# Shaping a minibinder against an acyl-homoserine-lactone synthase

The starting design was a 94-residue minibinder, modelled against an acyl-homoserine-lactone synthase from Hyphomicrobiales. All structures and binding effects described here were computational predictions, not experimental findings.

Target sequence: MHITVVSPDHYAQQQALLKQMHRLRAKVFGSRMGWDVTVRDGEERDRYDALDPSYVLAVTDTGRVAGCARLLPATGPTMLAEMFPQLFAGGALTAHSAMIESSRFCVDTTLEAGRGGGQLHLATLTMFAGIVEWCMANGYNEIVTGTDLRIERIFKRVGWPMTRLGAPTPIGDTQAVAGSLPAHQVNFDRLRPIGYRSHIVSIELAATRRVA

Starting binder sequence: SFLRDALEYAKALAKRRFKGFFGFDDFDEDFGIMIDEDFASEFDEENAIEEDGITYYFEIDDEFVDVYAKNPDGKYFIYYVFLIADLEEFRRRR

This is the structural model for those sequences.
């Protein structure tokens, strides 16, 4: 299993991975009530997919998408800030240029069995590490996302310290909470499962290659 | 008892169909989010409740009640998490 990224300038070349991602999203999110979810031909999309997001994908050794997350700069339009302002203590997200929104996080735990050497499934830990690595490589240090009390417990258990951006608030039948997660080297080192692989090229590695 | 009331409250909440913001394809409608056996290794067996082939485990602090489940197939889950204040309100009304 490895992390790969589909950036807007590569959407055309990576359509096979994107189709798999949108099918995974339809499988996981397609039955949710009270959400703006559109499923067509087995693929789930919403209007934020048209804003040129970056997608972090966990891909198996057989080329199947086992996990995804959508990443949008928090200073622009985001699902969290526009659809869920009630989750923020001041009724709005206070964004900065190093803040990224993560949305549509999902994993398929059936594609690869076993544990990532920790408390969670390999696909989940790989995705967490991949998002942090992407953030560091792209000048982001803070991830904002919608969560609930169960996911907050997962973050606590894996040692990824979340800061709440507002009080738990009912959405549907869950207590939802907006959270901020750090995206630093220490977080990456703690989250990274044994055997972690990625196609993300660090700023340091890219600079070294250009010089050599 | 407190733990029996916590379990009853968790079951009332878990009858909901909303899966939250994060998607796991192994989300079980009866038991919630599947977790690794290593996550489960430190559960409090002394205060566990067994019911209908299911074992429920509890982690309680000054703010939250965490309820975990081991289903009949031996798989472990985060069943539900809720505020102690909400459980206290539920207990007053019952």
């Amino acid at each position: 299993m490895h992390i790969t990224v589909v950036s807007p300038d590569h959407y055309a070349q990576q359509q096979a991975l994107l189709k798999q991602m949108h099918r995974l999203r339809a499988k996981v999110f397609g039955s949710r009530m009270g959400w703006d979810v559109t499923v067509r031909d087995g693929e789930e999309r919403d209007r934020y997919d048209a804003l040129d997001p970056s997608y972090v994908l966990a891909v198996t050794d057989t080329g199947r998408v086992a996990g995804c997350a959508r990443l949008l700069p928090a200073t622009g339009p985001t699902m969290l800030a526009e659809m869920f302002p009630q989750l923020f203590a001041g009724g709005a997200l206070t964004a900065h240029s190093a803040m990224i929104e993560s949305s549509r996080f999902c994993v398929d735990t059936t594609l690869e069995a076993g544990r990532g050497g920790g408390q969670l499934h390999l696909a989940t830990l790989t995705m967490f590490a991949g998002i942090v690595e992407w953030c560091m490589a792209n000048g982001y240090n803070e991830i904002v996302t919608g969560t609930d009390l169960r996911i907050e417990r997962i973050f606590k258990r894996v040692g990824w310290p979340m800061t709440r951006l507002g009080a738990p608030t009912p959405i549907g039948d869950t207590q939802a909470v907006a959270g901020s997660l750090p995206a630093h080297q220490v977080n990456f080192d703690r989250l990274r499962p044994i055997g972690y692989r990625s196609h993300i090229v660090s700023i340091e590695l890219a600079a070294t290659r250009r010089v050599a | 008892s407190f733990l029996r009331d916590a379990l009853e409250y968790a079951k009332a909440l878990a009858k909901r169909r909303f899966k939250g913001f994060f998607g796991f394809d192994d989300f079980d409608e009866d038991f919630g989010i599947m977790i690794d056996e290593d996550f489960a290794s430190e559960f409090d067996e002394e205060n566990a409740i067994e019911e209908d082939g299911i074992t429920y485990y509890f982690e309680i602090d000054d703010e939250f009640v965490d309820v975990y489940a081991k289903n009949p197939d031996g798989k472990y889950f985060i069943y539900y998490v809720f505020l102690i204040a909400d459980l206290e309100e539920f207990r007053r009304r019952r």

The binder's first strand paired with a target strand, its Gly23 making backbone hydrogen bonds to target Phe105 and Val107. Binder Phe18, Phe21, Phe22 and Phe24 met largely hydrophobic surfaces nearby. Binder Ile33, Phe39, Phe64, Ile78 and Val81 lay along the arginine-rich target helix spanning Leu149 to Arg157.

Each candidate was compared with the baseline, the best design up to that point.

## p.Phe24Trp/p.Glu59Ser

Once p.Phe24Trp/p.Glu59Ser was made, the predicted interaction was essentially preserved. In the first strand, Trp24 kept phenylalanine's contacts with target Val107 and Ile151, reached target Phe105 and hydrogen-bonded to target Thr124. Ser59 gave up a marginal contact with target Arg157. The larger ring seemed tolerated, but the baseline stayed.

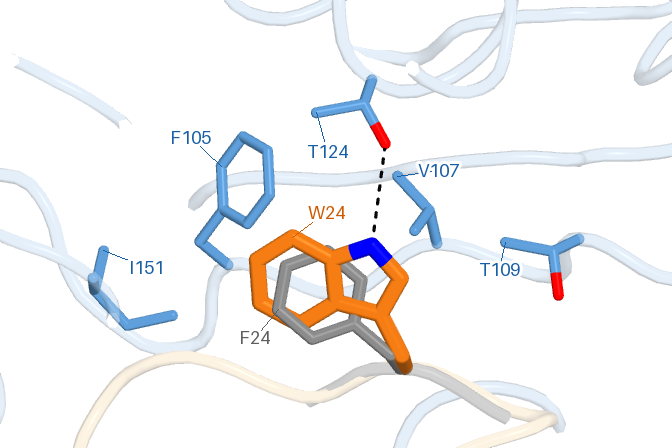
Binder p.Phe24Trp near target Phe105, Val107, Thr124 and Ile151, with the old side chain gray, the new one orange and target residues blue. Dashes in these pictures mark polar contacts in a single prediction; a bond that most other predictions lack is treated as absent in the text.

## p.Arg17Ser/p.Tyr80Ser

The computed outcome of p.Arg17Ser/p.Tyr80Ser was positive for binding. Loop residue Arg17 had only grazed target Asp173, and serine lay loosely near target Asp148, Arg150 and Thr174. In the fifth strand, Ser80 lost tyrosine's hydrogen bond to the target Asp173 backbone.

The new contacts came from neighbours: the backbones of binder Lys15 and Arg16 bonded to target Arg150, and binder Ala14 met target Asp173. Removing bulk may have let the loop settle. Both edits entered the baseline.

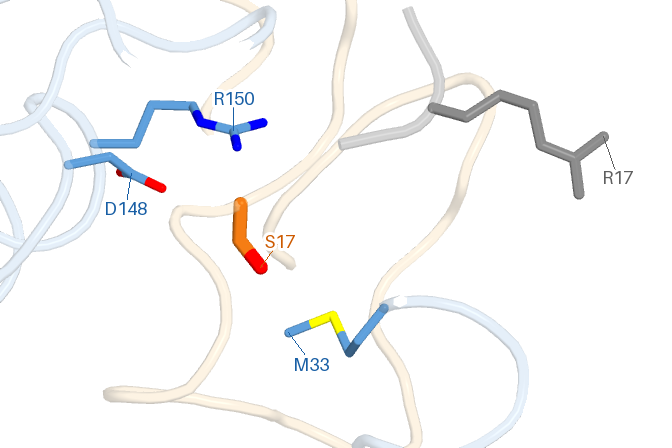
Binder p.Arg17Ser near target Met33, Asp148 and Arg150, with the old binder laid onto the new pose.

## p.Asp26Asn/p.Asp38Trp

Taken as a pair, p.Asp26Asn/p.Asp38Trp appeared to disfavor binding strongly in the model, and the binder could not be placed reliably. Loop residue Asp26 had formed a salt bridge with target Arg115, which neutral asparagine could not replace. Asp38, in the second helix, had rested against target Gly118, where tryptophan may have lacked room. Both edits were dropped.

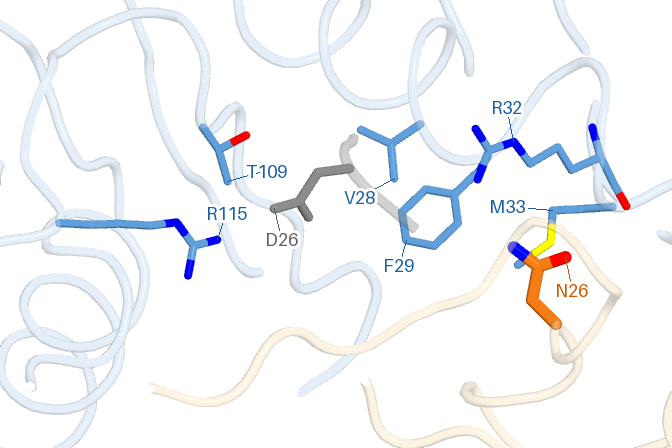
Binder p.Asp26Asn near target Thr109 and Arg115, with the variant laid onto the earlier pose.

## p.Gly23Thr/p.Asp38Ala

The p.Gly23Thr/p.Asp38Ala variant looked like a worse binder than the baseline in the prediction. Thr23 gained side-chain contact with target Val28 and Phe29 but lost glycine's backbone bonds to target Phe105 and Val107. Ala38 no longer reached target Gly118. The added packing may not have repaid the lost strand pairing, although either edit could have been responsible. The baseline was kept.

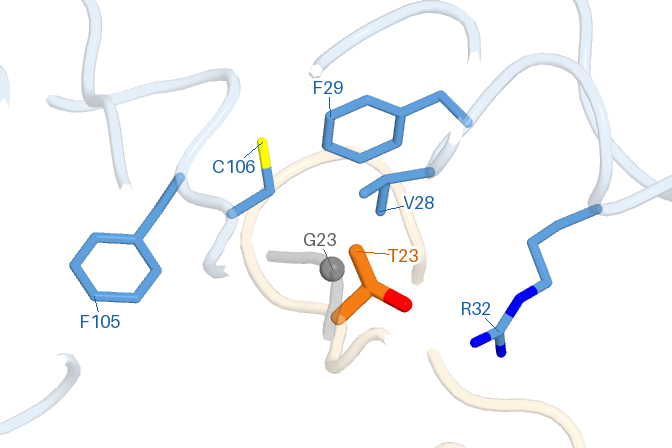
Binder p.Gly23Thr near target Val28, Phe29 and Phe105.

## p.Phe24Leu/p.Phe64Gly

With p.Phe24Leu/p.Phe64Gly in place, predicted binding was weaker. Leu24 lost the ring's contacts with target Phe105, Val107 and Ile151, merely brushing target Thr124 and Ile154. In the fourth strand, Gly64 gave up packing against target Leu149 and Arg164. The binder shifted, and its backbone bonds to target Arg150 disappeared. New salt bridges apparently could not replace the aromatic surface, and neither edit was kept.

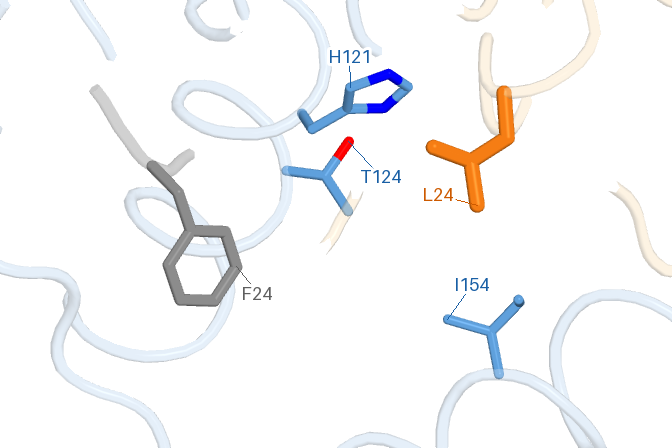
Binder p.Phe24Leu near target His121, Thr124 and Ile154, with the old binder laid onto the new pose.

## p.Phe18Lys/p.Phe21Tyr

After p.Phe18Lys/p.Phe21Tyr, the computed affinity was lower. In the baseline, Phe18 had nestled among target Phe84, Leu87, Ile171 and Ala176, and Phe21 among target Met79, Leu80 and Phe84. Both loop positions left these sites as the pose moved. Lys18 made a backbone bond to target Arg150, while Tyr21 met target Arg32 and Ile171. Burying a charge or hydroxyl among such nonpolar groups was probably costly. The pair was discarded.

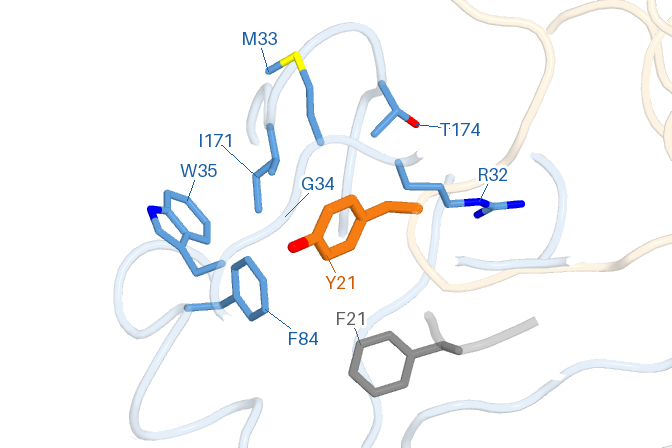
Binder p.Phe21Tyr near target Arg32, Phe84 and Ile171, with the old binder laid onto the new pose.

## p.Ile33Glu/p.Ile78Asp

Once p.Ile33Glu/p.Ile78Asp was made, the predicted interaction was severely undermined, leaving no dependable docking arrangement. Loop residue Ile33 had covered target Arg150 and Ile151, and fifth-strand Ile78 had covered target Arg150 and Ile154. Acids might seem natural partners for this basic helix, but its isoleucines and the aliphatic stems of its arginines probably called for nonpolar cover. The baseline stood.

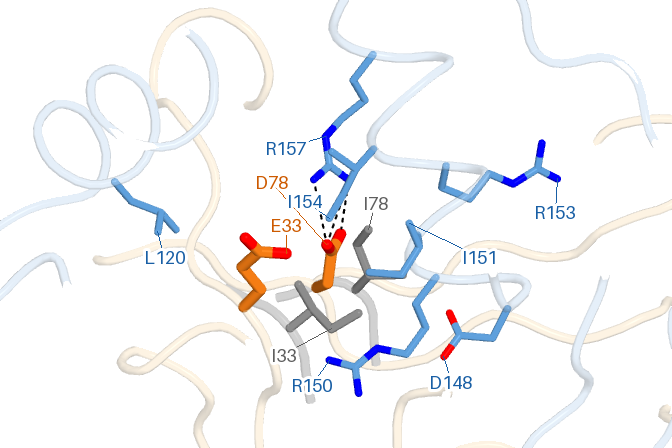
Binder p.Ile33Glu/p.Ile78Asp near target Arg150, Ile151 and Ile154.

## p.Gly23Ala/p.Tyr68Lys

The computed outcome of p.Gly23Ala/p.Tyr68Lys was strongly negative, with the binder's position left uncertain. Fourth-strand Tyr68 had hydrogen-bonded to target Arg157, which would tend to repel lysine. Ala23 added a methyl group at the paired strand, but threonine had been accommodated there, so crowding alone was an unlikely explanation. Neither edit was retained.

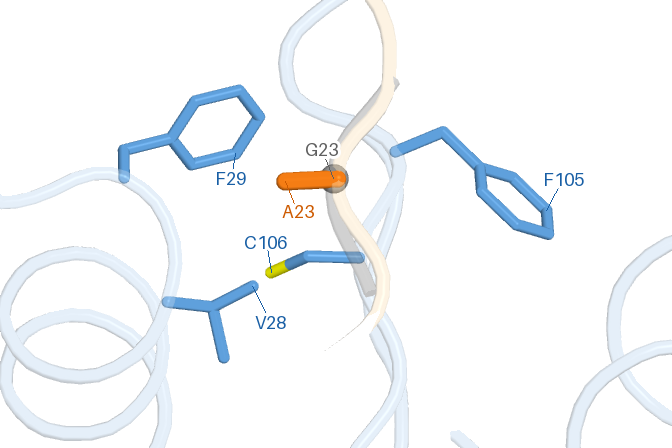
Binder p.Gly23Ala near target Val28, Phe29 and Phe105.

## p.Ala14His/p.Val81Met

Taken together, p.Ala14His/p.Val81Met appeared to disfavor binding in the model. Loop residue His14 exchanged contact with target Asp173 for packing and a hydrogen bond with target Arg150. In the fifth strand, Val81 had touched target Leu149, Arg150 and Arg153, whereas methionine kept only the last. Binder Phe64 also lost target Leu149. Compact valine may have fitted the helix better, and the baseline remained.

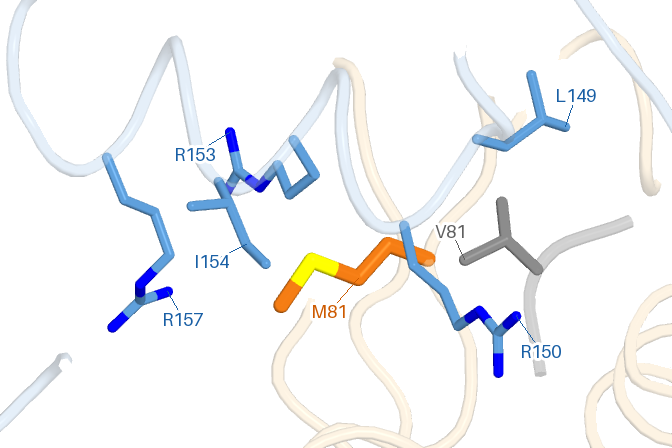
Binder p.Val81Met near target Leu149, Arg150 and Arg153.

## p.Phe22Leu/p.Asp36Ala

The p.Phe22Leu/p.Asp36Ala variant looked like a far worse binder, and no convincing complex was predicted. First-strand Phe22 had filled a site lined by target Phe105, Thr145, Thr147, Ile151 and Phe155. Loop residue Asp36 had made a salt bridge with target Arg115 and a hydrogen bond to the backbone of target Gln119. Losing a buried ring and a polar anchor together may have been too much. Both edits were dropped.

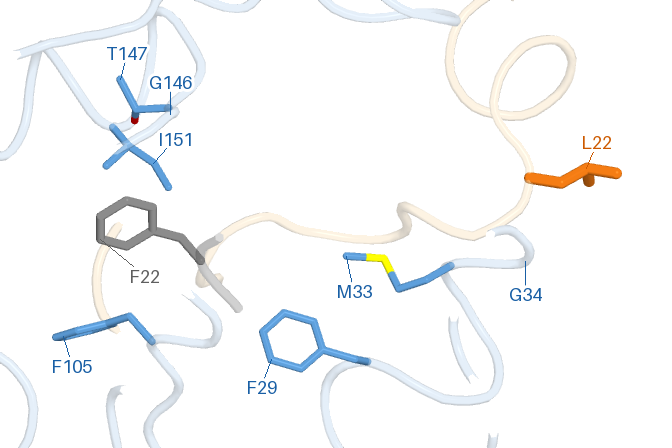
Binder p.Phe22Leu near target Phe105, Thr147 and Ile151, with the variant laid onto the earlier pose.

## p.Lys19Ile/p.Phe22Leu

With p.Lys19Ile/p.Phe22Leu in place, modelled binding was weaker. Leu22 still touched target Phe105, Thr147 and Ile151 but fell short of target Thr145 and Phe155, suggesting an underfilled pocket. In the loop, Ile19 replaced lysine's packing against target Met33 and Trp35 with glancing contacts. Binder Asp25 also lost its bonds to target Thr109. The baseline was unchanged.

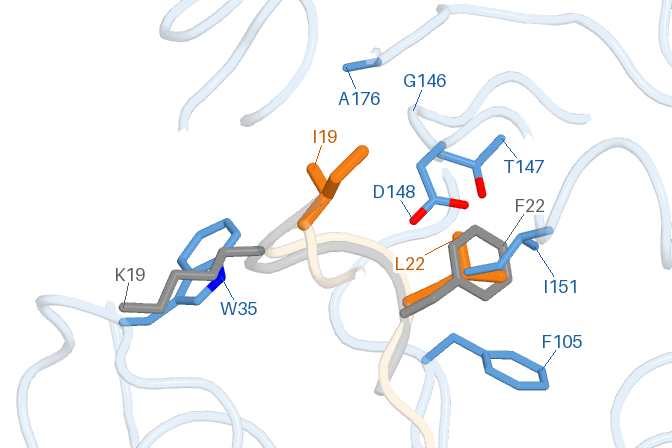
Binder p.Lys19Ile/p.Phe22Leu near target Trp35, Phe105, Thr147 and Ile151.

## p.Ser17Ala/p.Phe21Asn

After p.Ser17Ala/p.Phe21Asn, the predicted affinity was lower. Ala17, like serine, made only light contact. Asn21 sat loosely where phenylalanine had been enclosed and lost the backbone bond to target Phe105. Binder Phe18 also came away from target Phe84 and Leu87, suggesting that the two binder rings supported each other. The edits were not carried forward.

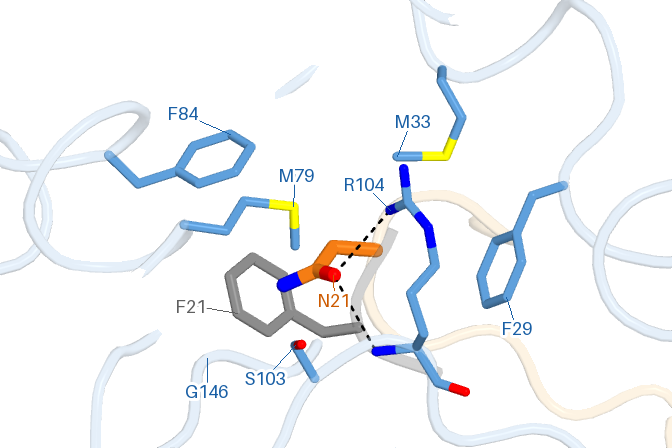
Binder p.Phe21Asn near target Met79, Phe84 and Ser103.

## p.Phe18Leu/p.Phe27Glu

Once p.Phe18Leu/p.Phe27Glu was made, the predicted interaction stayed about level. Leu18 lost the ring's extensive packing and made a backbone bond to target Arg150. Loop position 27, previously just within reach of that arginine, formed a salt bridge with it as glutamate. Binder Phe21 also gained target Leu87 and Thr147. These gains may have offset the loss, but the baseline was not replaced.

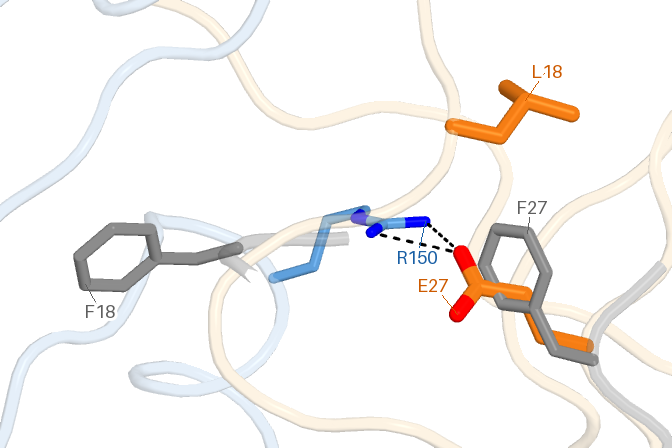
Binder p.Phe18Leu/p.Phe27Glu near target Arg150, with the old binder laid onto the new pose.

## p.Gly23Thr/p.Phe39Trp

The computed outcome of p.Gly23Thr/p.Phe39Trp was strongly positive. Thr23 again met target Val28 and Phe29, but this time it kept the backbone bond to target Phe105 and hydrogen-bonded to target Arg32. In the second helix, Phe39 had contacted only target Arg157, whereas the broader tryptophan spanned target Arg153, Ile154 and Arg157. Binder Glu42 gained a salt bridge to target Arg157, and binder Phe24 reached target Ile154.

Indole suits both nonpolar packing and contact with arginine. Still, neither edit was tested alone, and Thr23 had fared poorly alongside Ala38, so the credit belonged to the pair. Both entered the baseline.

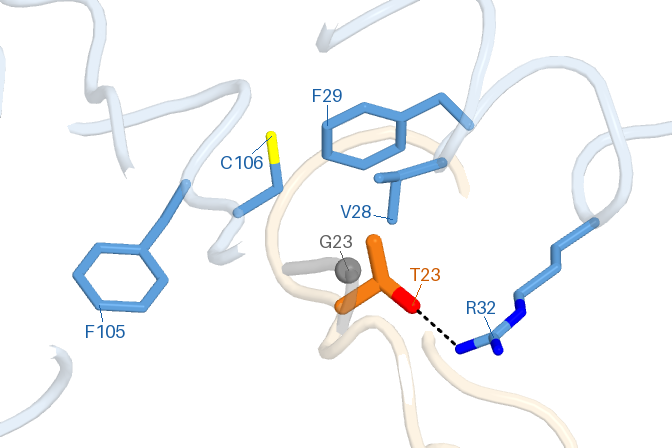
Binder p.Gly23Thr near target Val28, Phe29, Arg32 and Phe105.

## p.Glu46Asp/p.Ile78Leu

Taken as a pair, p.Glu46Asp/p.Ile78Leu appeared to disfavor binding in the model. Loop position 46 had no lasting contact with the target before or after. Leu78 kept target Arg150 but lost target Ile154, which made the change in side-chain branching the likelier cause. Neither edit was kept.

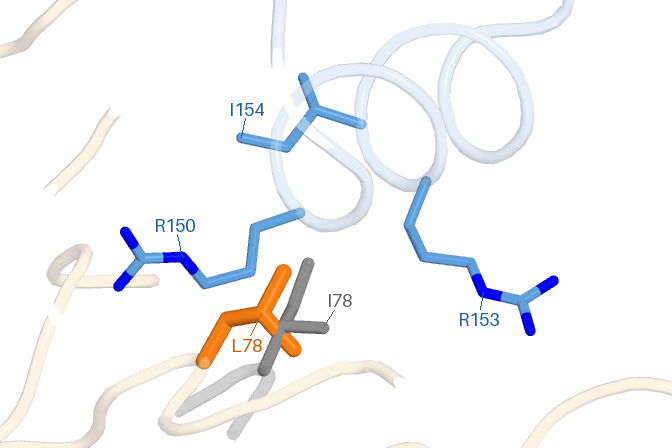
Binder p.Ile78Leu near target Arg150, Arg153 and Ile154.

## p.Glu42Asp/p.Ile78Leu

The p.Glu42Asp/p.Ile78Leu variant looked like a much worse binder in the prediction. Leu78 again missed target Ile154, and binder Ile33 lost target Ile151. In the second helix, Asp42 kept the charge but not the salt bridge to target Arg157, presumably because it was a methylene too short. That loss may have deepened the decline. The baseline stayed.

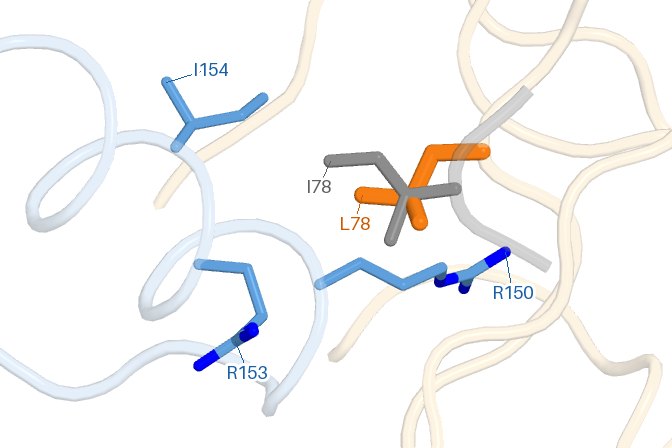
Binder p.Ile78Leu beside target Arg150, Arg153 and Ile154.

## p.Asp25Tyr/p.Ile78Val

With p.Asp25Tyr/p.Ile78Val in place, predicted binding was weaker. Loop residue Tyr25 removed a like-charge encounter with target Asp108 and added packing against target Lys27, Val28 and Thr110, but lost the hydrogen bond to target Thr109. Val78 no longer reached target Ile154, and neither did binder Phe24. Keeping isoleucine's branching without its length seemed insufficient. The pair was discarded.

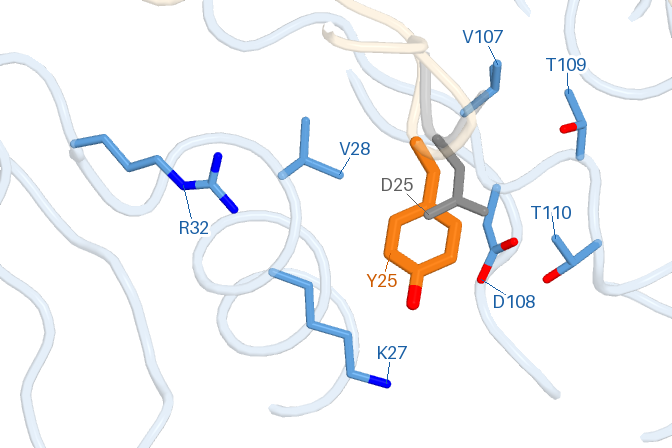
Binder p.Asp25Tyr near target Lys27, Val28, Asp108, Thr109 and Thr110.

## p.Asp38Glu/p.Ile78Leu

After p.Asp38Glu/p.Ile78Leu, the computed affinity was much lower. Either acid at position 38 only skimmed target Arg157. Leu78 touched target Arg150 and Arg153 but once more missed target Ile154. These contacts did not explain the size of the drop. The baseline was retained.

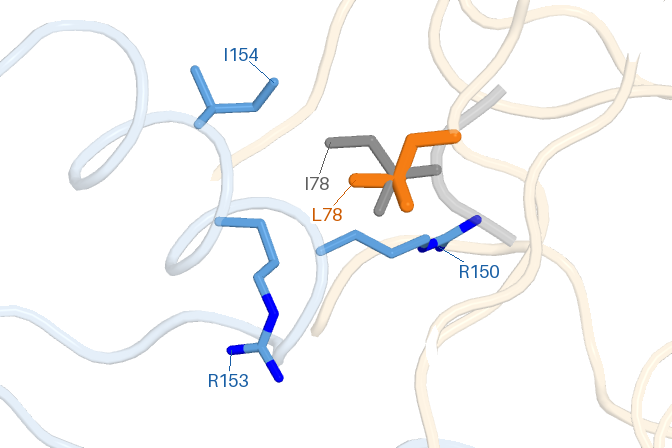
Binder p.Ile78Leu with target Arg150, Arg153 and Ile154.

## The final design

The best design carried p.Arg17Ser/p.Gly23Thr/p.Phe39Trp/p.Tyr80Ser. It was predicted to bind far better than the start, with a confidently modelled interface.

Final binder sequence: SFLRDALEYAKALAKRSFKGFFTFDDFDEDFGIMIDEDWASEFDEENAIEEDGITYYFEIDDEFVDVYAKNPDGKYFIYSVFLIADLEEFRRRR

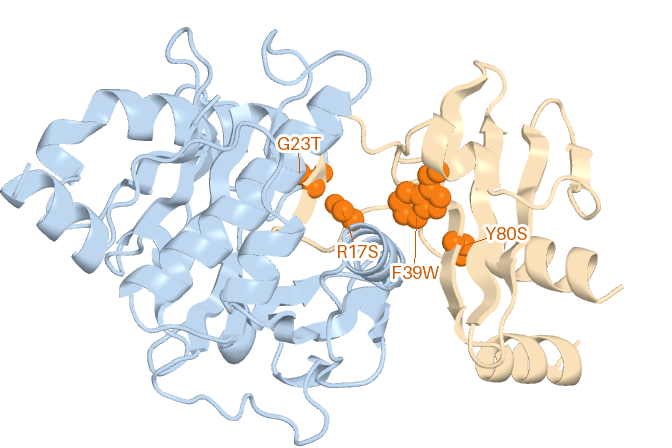
The whole final complex, with the target pale blue, the binder pale orange and side chains that differ from the start as orange spheres.

## What the predictions favored

Because edits came in pairs, preferences at single positions remained inferences. Around the target's Phe105 strand, the predictions favored backbone pairing flanked by aromatic side chains: phenylalanine at binder positions 21 and 22, and phenylalanine or tryptophan at 24. Binder Phe18 packed extensively, although leucine was tolerated alongside Glu27. Binder Thr23 was favored in company with Trp39, and serines at 17 and 80 were favored together.

Along the target's Leu149 to Arg157 helix, they favored nonpolar cover from binder Ile33, Trp39, Phe64, Ile78 and Val81, with Asp66 and the longer Glu42 forming salt bridges to target Arg153 and Arg157. Every replacement of binder Ile78 accompanied a predicted loss, and those that could be placed all missed target Ile154.

The changes to avoid, by these predictions, were more polar residues at binder position 21, leucine at 22 or 24, acids in place of the helix-facing isoleucines, a shorter acid at 42, and removal of the acids that paired with target Arg115.